Engineer: The target is an ABM domain-containing protein: MIHVIATIELHAGQRDAFLGEFRKIVAPVLAEPGCLEYGPTLDTVTDIGAQLPARADVVTIVEKWESVEHLKQHLVAPHMEAYRPKVKDMVVKTTLVILDPA

The starting binder is a nanobody: QVQLVESGGGLVQAGGSLRLSCAVSGRTASINLSGWFRQAPGKEREFVAGINSDGSKTYVADSAKGRFTISRDNAKNSVYLQMDSLKPEDTALYYCAADQWGLLFVAEKEKYWDYWGQGTQVTVSS

The predicted pose of the binder on its target:
Amino acid sequence: MIHVIATIELHAGQRDAFLGEFRKIVAPVLAEPGCLEYGPTLDTVTDIGAQLPARADVVTIVEKWESVEHLKQHLVAPHMEAYRPKVKDMVVKTTLVILDPA
Amino acid sequence: QVQLVESGGGLVQAGGSLRLSCAVSGRTASINLSGWFRQAPGKEREFVAGINSDGSKTYVADSAKGRFTISRDNAKNSVYLQMDSLKPEDTALYYCAADQWGLLFVAEKEKYWDYWGQGTQVTVSS
């Protein structure tokens, strides 16, 4: 089991449109072999002092997969290939952090 | 939105070297993978080498391993292919390519590359 944190930086004003497209793939992704958790999150504002400032133009995708191989199959799945062209111009940058439980 | 312009091609003798350059402009921050493909006359376009955005990960096709090195200079928004020990079978049109999604593990498949240059000719004489 691995954790995946995908940080999606978006152009200003594009977050709602991005989420509209992203939500269409959530159910297909959850149905993939080895998908344990998959969903978009937004920064929340708190009074906890260690929290960095909330980022208005970022969506964080929080995921769990049975293995790196399942994650790789996900990244080339047909619904991911169909999704990418639809969001390509909304996204400034995508980064992944892929983590083992400690 | 992303433009790729290759340079550095030319005519070279077998055993010689060339360095190809790819100048990247436009929305360069969106690029997670850059690389090179080539197409010889009468053949399909094939992957040569790929590099991720910070240069920490590279992949070189088996046909070019040990002879070609991919690198980048992010201050210049440029990607380079150093080609050494050139052979006549390296003769091809060389394309710079870039991808927003960073799928290095499938980099050999051209369908995963979003942006393409016009190509620069490399001709290796025997």

How does it sit?

Analyst: Every structure and outcome here is predicted, not measured. Numbering runs sequentially along each chain, not by an antibody scheme.

The binder's CDR3 supplies most of the interface. Its Leu103, Phe105, Val106 and Tyr112 cover a helical patch around target Leu75 and Val76, and its Lys111 forms a salt bridge with target Glu81. Binder Trp101, Asp114 and Tyr115 gather around target Lys88, while binder Gln100 hydrogen-bonds to the backbone there. From CDR1, Arg27 reaches target His11, Asp89 and Val91, and Asn32 bonds to the backbone of target Thr94.

Engineer: With that design as the incumbent, what does mutating binder Leu103 to Asp do?

Analyst: Predicted affinity decreases sharply. Leucine rests against target Leu75, whereas the mutant has no reliable pose. Burying a carboxylate beside that hydrophobic side chain is probably costly.

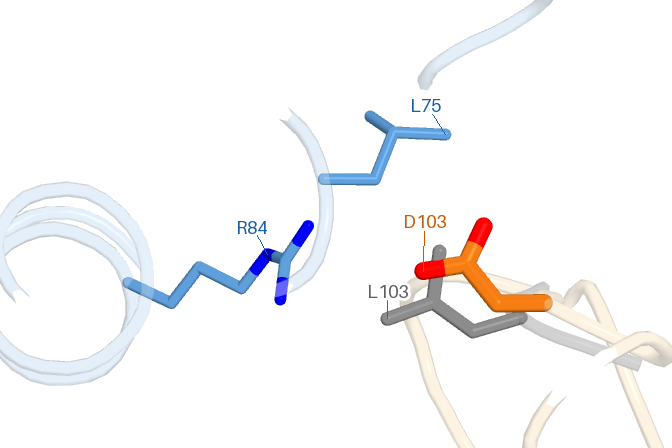
Leu103 to Asp, with the old side chain gray, the new one orange, and target Leu75 and Arg84 blue. The close-ups each come from a single predicted structure, whose polar contacts are dashed; only those that persist from model to model count as bonds in the text.

Engineer: What about binder Phe105 to Pro?

Analyst: Predicted affinity is about unchanged, so the incumbent stays. Phenylalanine spans target Lys72, Leu75 and Val76, while proline only grazes Lys72. Neighbors may compensate: binder Val106 picks up target Lys72 and Leu75, and binder Leu103 reaches target Arg84.

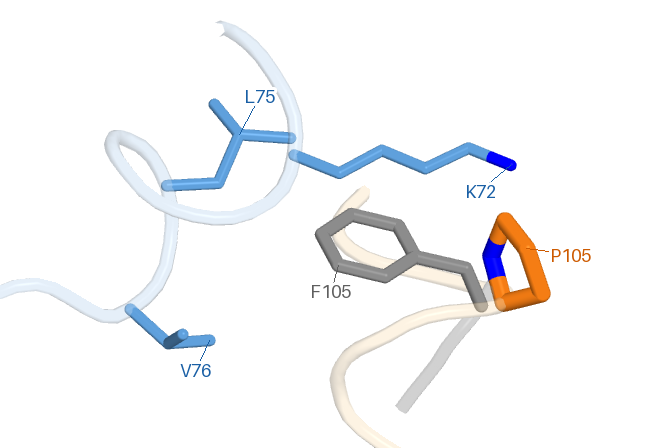
Phe105 to Pro beside target Lys72, Leu75 and Val76.

Engineer: And binder Tyr115 to Trp?

Analyst: It is computed to be roughly neutral and isn't kept. Either ring lies against target Lys88. Elsewhere, binder Ser30 gains a hydrogen bond to the backbone of target Val92, while binder Arg27 loses its packing against target His11, perhaps an even trade.

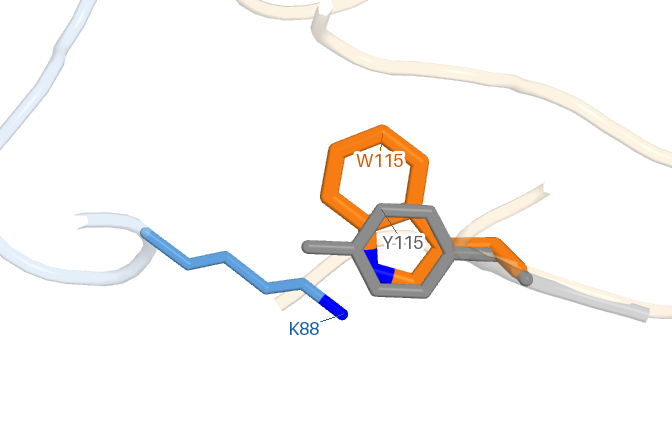
Tyr115 to Trp beside target Lys88.

Engineer: How does binder Tyr112 to Trp fare?

Analyst: Predicted affinity decreases. Tryptophan still contacts target Val76 and Glu81 but lacks tyrosine's hydrogen bond to Glu81, which suggests that the hydroxyl matters.

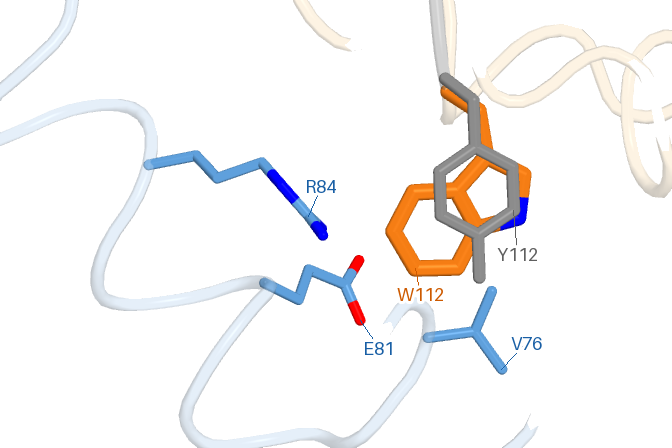
Tyr112 to Trp with target Val76, Glu81 and Arg84.

Engineer: What about Tyr112 to Arg at that binder position?

Analyst: That is computed to be strongly unfavorable. Arginine could in principle pair with target Glu81, yet no convincing complex emerges. Charge apparently cannot replace a ring that both covers target Val76 and presents a hydroxyl to Glu81.

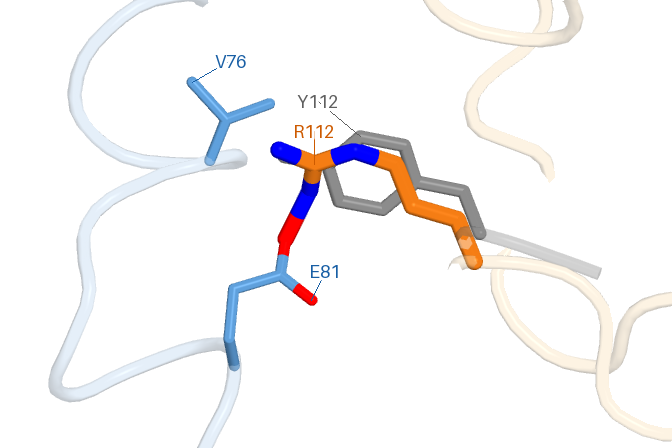
Tyr112 to Arg with target Val76 and Glu81.

Engineer: What happens with binder Asp114 to His?

Analyst: Predicted affinity holds about level, and the incumbent remains. Histidine sits against target Lys88 as aspartate does. Binder Trp101 gains contact with target Val87 while binder Tyr115 leaves target Lys88, changes that may cancel.

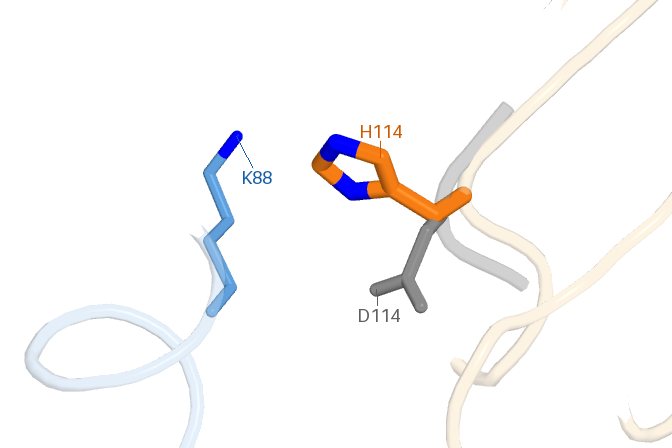
Asp114 to His near target Lys88.

Engineer: And binder Phe105 to Met?

Analyst: Predicted affinity decreases steeply. The ring's contacts with target Lys72, Leu75 and Val76 give way to an uncertain placement. Methionine is hydrophobic but flexible, and may lack the defined shape of either phenylalanine or proline.

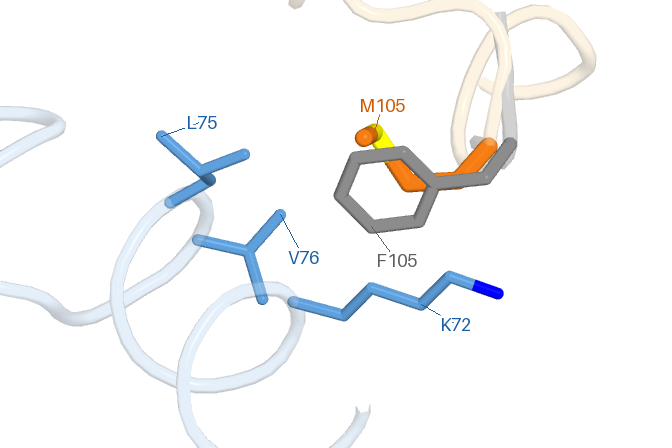
Phe105 to Met near target Lys72, Leu75 and Val76.

Engineer: How about binder Leu103 to Ala?

Analyst: The mutation is computed to be highly unfavorable, and the mutant cannot be placed with confidence. Alanine adds no charge, so losing leucine's reach to target Leu75 seems damaging in itself, and may account for the aspartate result too.

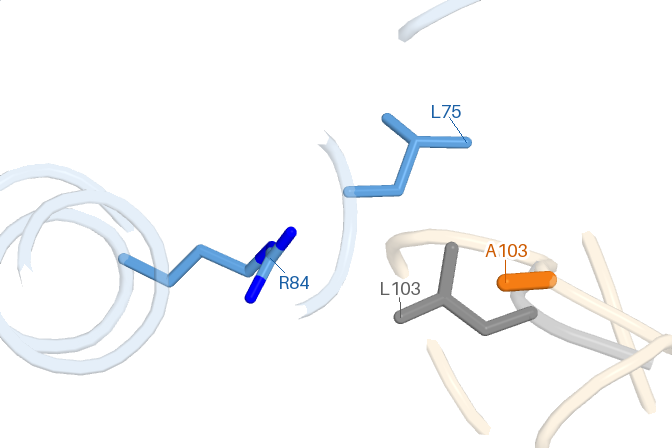
Leu103 to Ala beside target Leu75 and Arg84.

Engineer: What does binder Tyr112 to Met give?

Analyst: A large decrease in predicted affinity, with no dependable pose. Methionine could suit target Val76, but it offers neither tyrosine's flat face nor a hydrogen-bond donor for target Glu81.

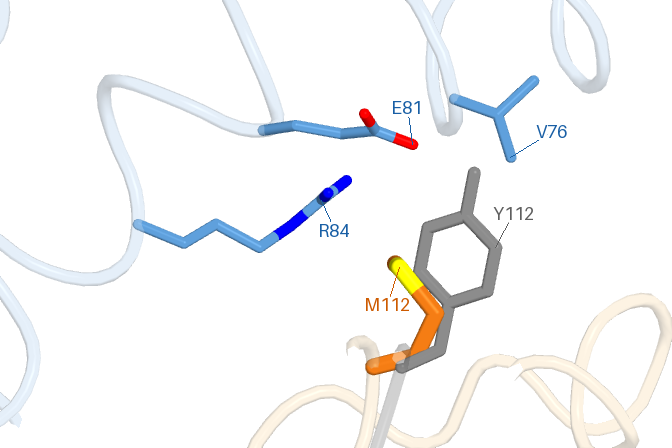
Tyr112 to Met alongside target Val76, Glu81 and Arg84.

Engineer: And binder Phe105 to Ile?

Analyst: It is computed to be very unfavorable, leaving the binding mode unresolved. Isoleucine branches close to the backbone and probably cannot spread across target Lys72, Leu75 and Val76 as the ring does.

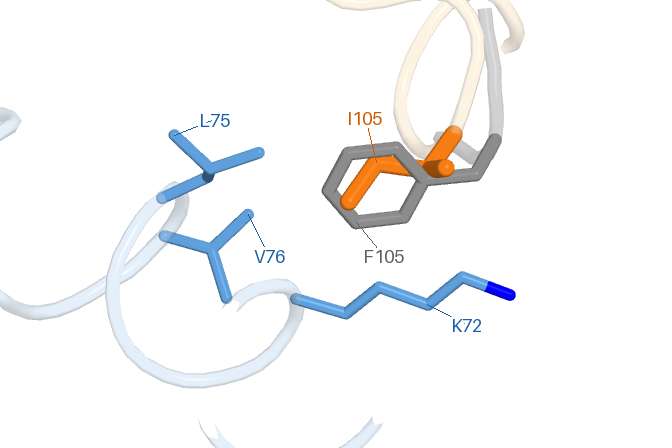
Phe105 to Ile alongside target Lys72, Leu75 and Val76.

Engineer: What about binder Gln100 to Glu?

Analyst: Predicted affinity decreases greatly. Glutamine hydrogen-bonds to the backbone of target Lys88 and Val91, while the mutant finds no credible fit. Glutamate has nearly the same shape but cannot donate to backbone carbonyls, a likely cause.

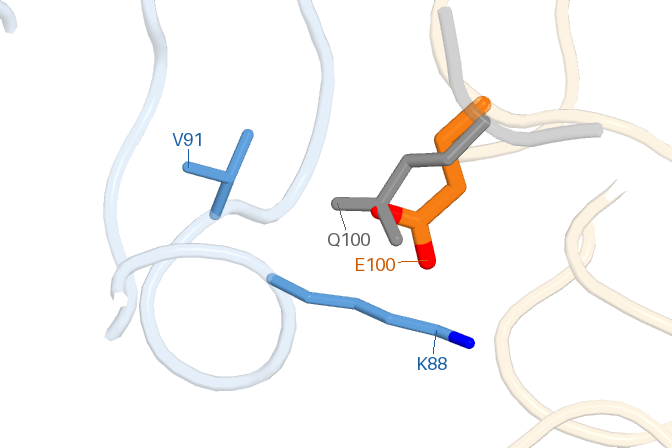
Gln100 to Glu with target Lys88 and Val91.

Engineer: How does binder Tyr115 to Phe compare?

Analyst: It is computed to be unfavorable. The ring still meets target Lys88, but binder Asp114 no longer does. Tyrosine and tryptophan both carry a polar group that might help here, though the contacts don't settle the reason.

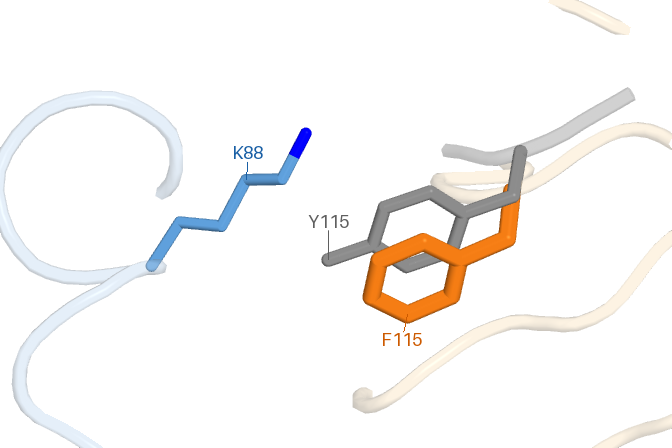
Tyr115 to Phe next to target Lys88.

Engineer: And binder Tyr112 to Gln?

Analyst: Predicted affinity decreases severely, and no trustworthy arrangement appears. Glutamine could donate a hydrogen bond to target Glu81, as tyrosine does, but that seems insufficient without aromatic packing against target Val76.

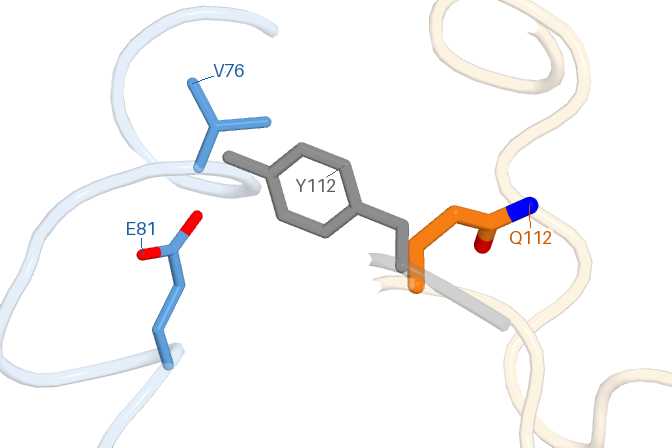
Tyr112 to Gln next to target Val76 and Glu81.

Engineer: What does binder Asp114 to Gln do?

Analyst: Predicted affinity increases, and this mutant becomes the incumbent. Aspartate lies against target Lys88, whereas glutamine merely brushes it, and binder Tyr115 loses its packing there too. The contacts don't explain the gain.

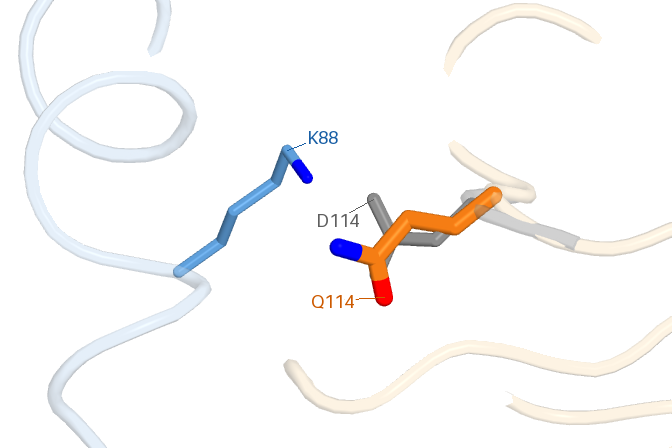
Asp114 to Gln beside target Lys88.

Engineer: With Gln114 carried forward, how about binder Phe105 to Leu?

Analyst: That is computed to be strongly unfavorable. Without the ring over target Lys72, Leu75 and Val76, the binder has no well-defined placement. As with methionine and isoleucine, hydrophobicity alone appears inadequate.

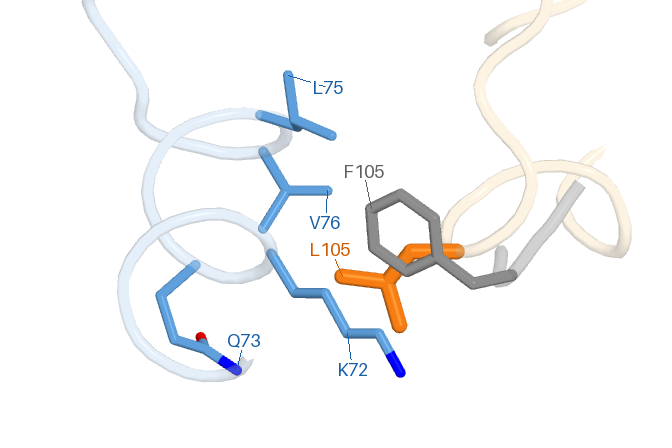
Phe105 to Leu with target Lys72, Gln73, Leu75 and Val76.

Engineer: And binder Ala29 to Tyr?

Analyst: Predicted affinity increases, making this the new incumbent. In CDR1, alanine scarcely reaches target Val92 and Lys93. Tyrosine lies against both and against target Glu9, hydrogen-bonds to Glu9, and bonds through its own backbone to Lys93. Binder Asn32 also gains packing and a hydrogen bond with target Lys93, and binder Trp101 meets target Val91. The larger side chain plausibly fills unused space over these strands and settles its neighbors.

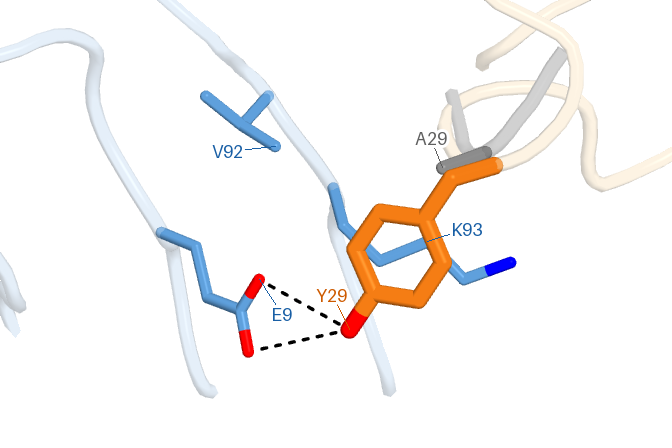
Ala29 to Tyr with target Glu9, Val92 and Lys93.

Engineer: Which design is best overall?

Analyst: The one combining Asp114 to Gln and Ala29 to Tyr, with higher predicted affinity than the start and a confidently modelled interface: QVQLVESGGGLVQAGGSLRLSCAVSGRTYSINLSGWFRQAPGKEREFVAGINSDGSKTYVADSAKGRFTISRDNAKNSVYLQMDSLKPEDTALYYCAADQWGLLFVAEKEKYWQYWGQGTQVTVSS

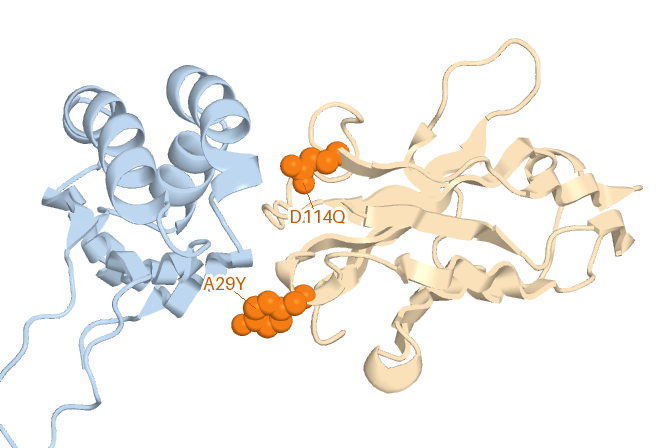
The final complex, with the target pale blue, the binder pale orange, and binder Tyr29 and Gln114 as orange spheres.

Engineer: So what does this target want from a binder?

Analyst: The predictions favor closely shaped hydrophobic cover over target Leu75 and Val76. On the binder, that means leucine at 103, phenylalanine at 105, and tyrosine at 112, whose hydroxyl joins Lys111 in engaging target Glu81. They also favor a neutral amide at binder 100 for the target's backbone, and tyrosine at binder 29 to extend the interface across the strands alongside Asn32. Binder Trp101 and Val106 supply further packing, though no mutant tests them. Near target Lys88, binder 114 is more tolerant, with glutamine preferred, and binder 115 accepts tyrosine or tryptophan better than phenylalanine.

In the binder, the predictions disfavor an acid at 100 or 103, a shortened side chain at 103, and replacements for Tyr112, especially nonaromatic ones. Open-chain hydrophobic residues at 105 are also computed to be poor substitutes; proline is tolerated there, apparently because its neighbors take over the packing.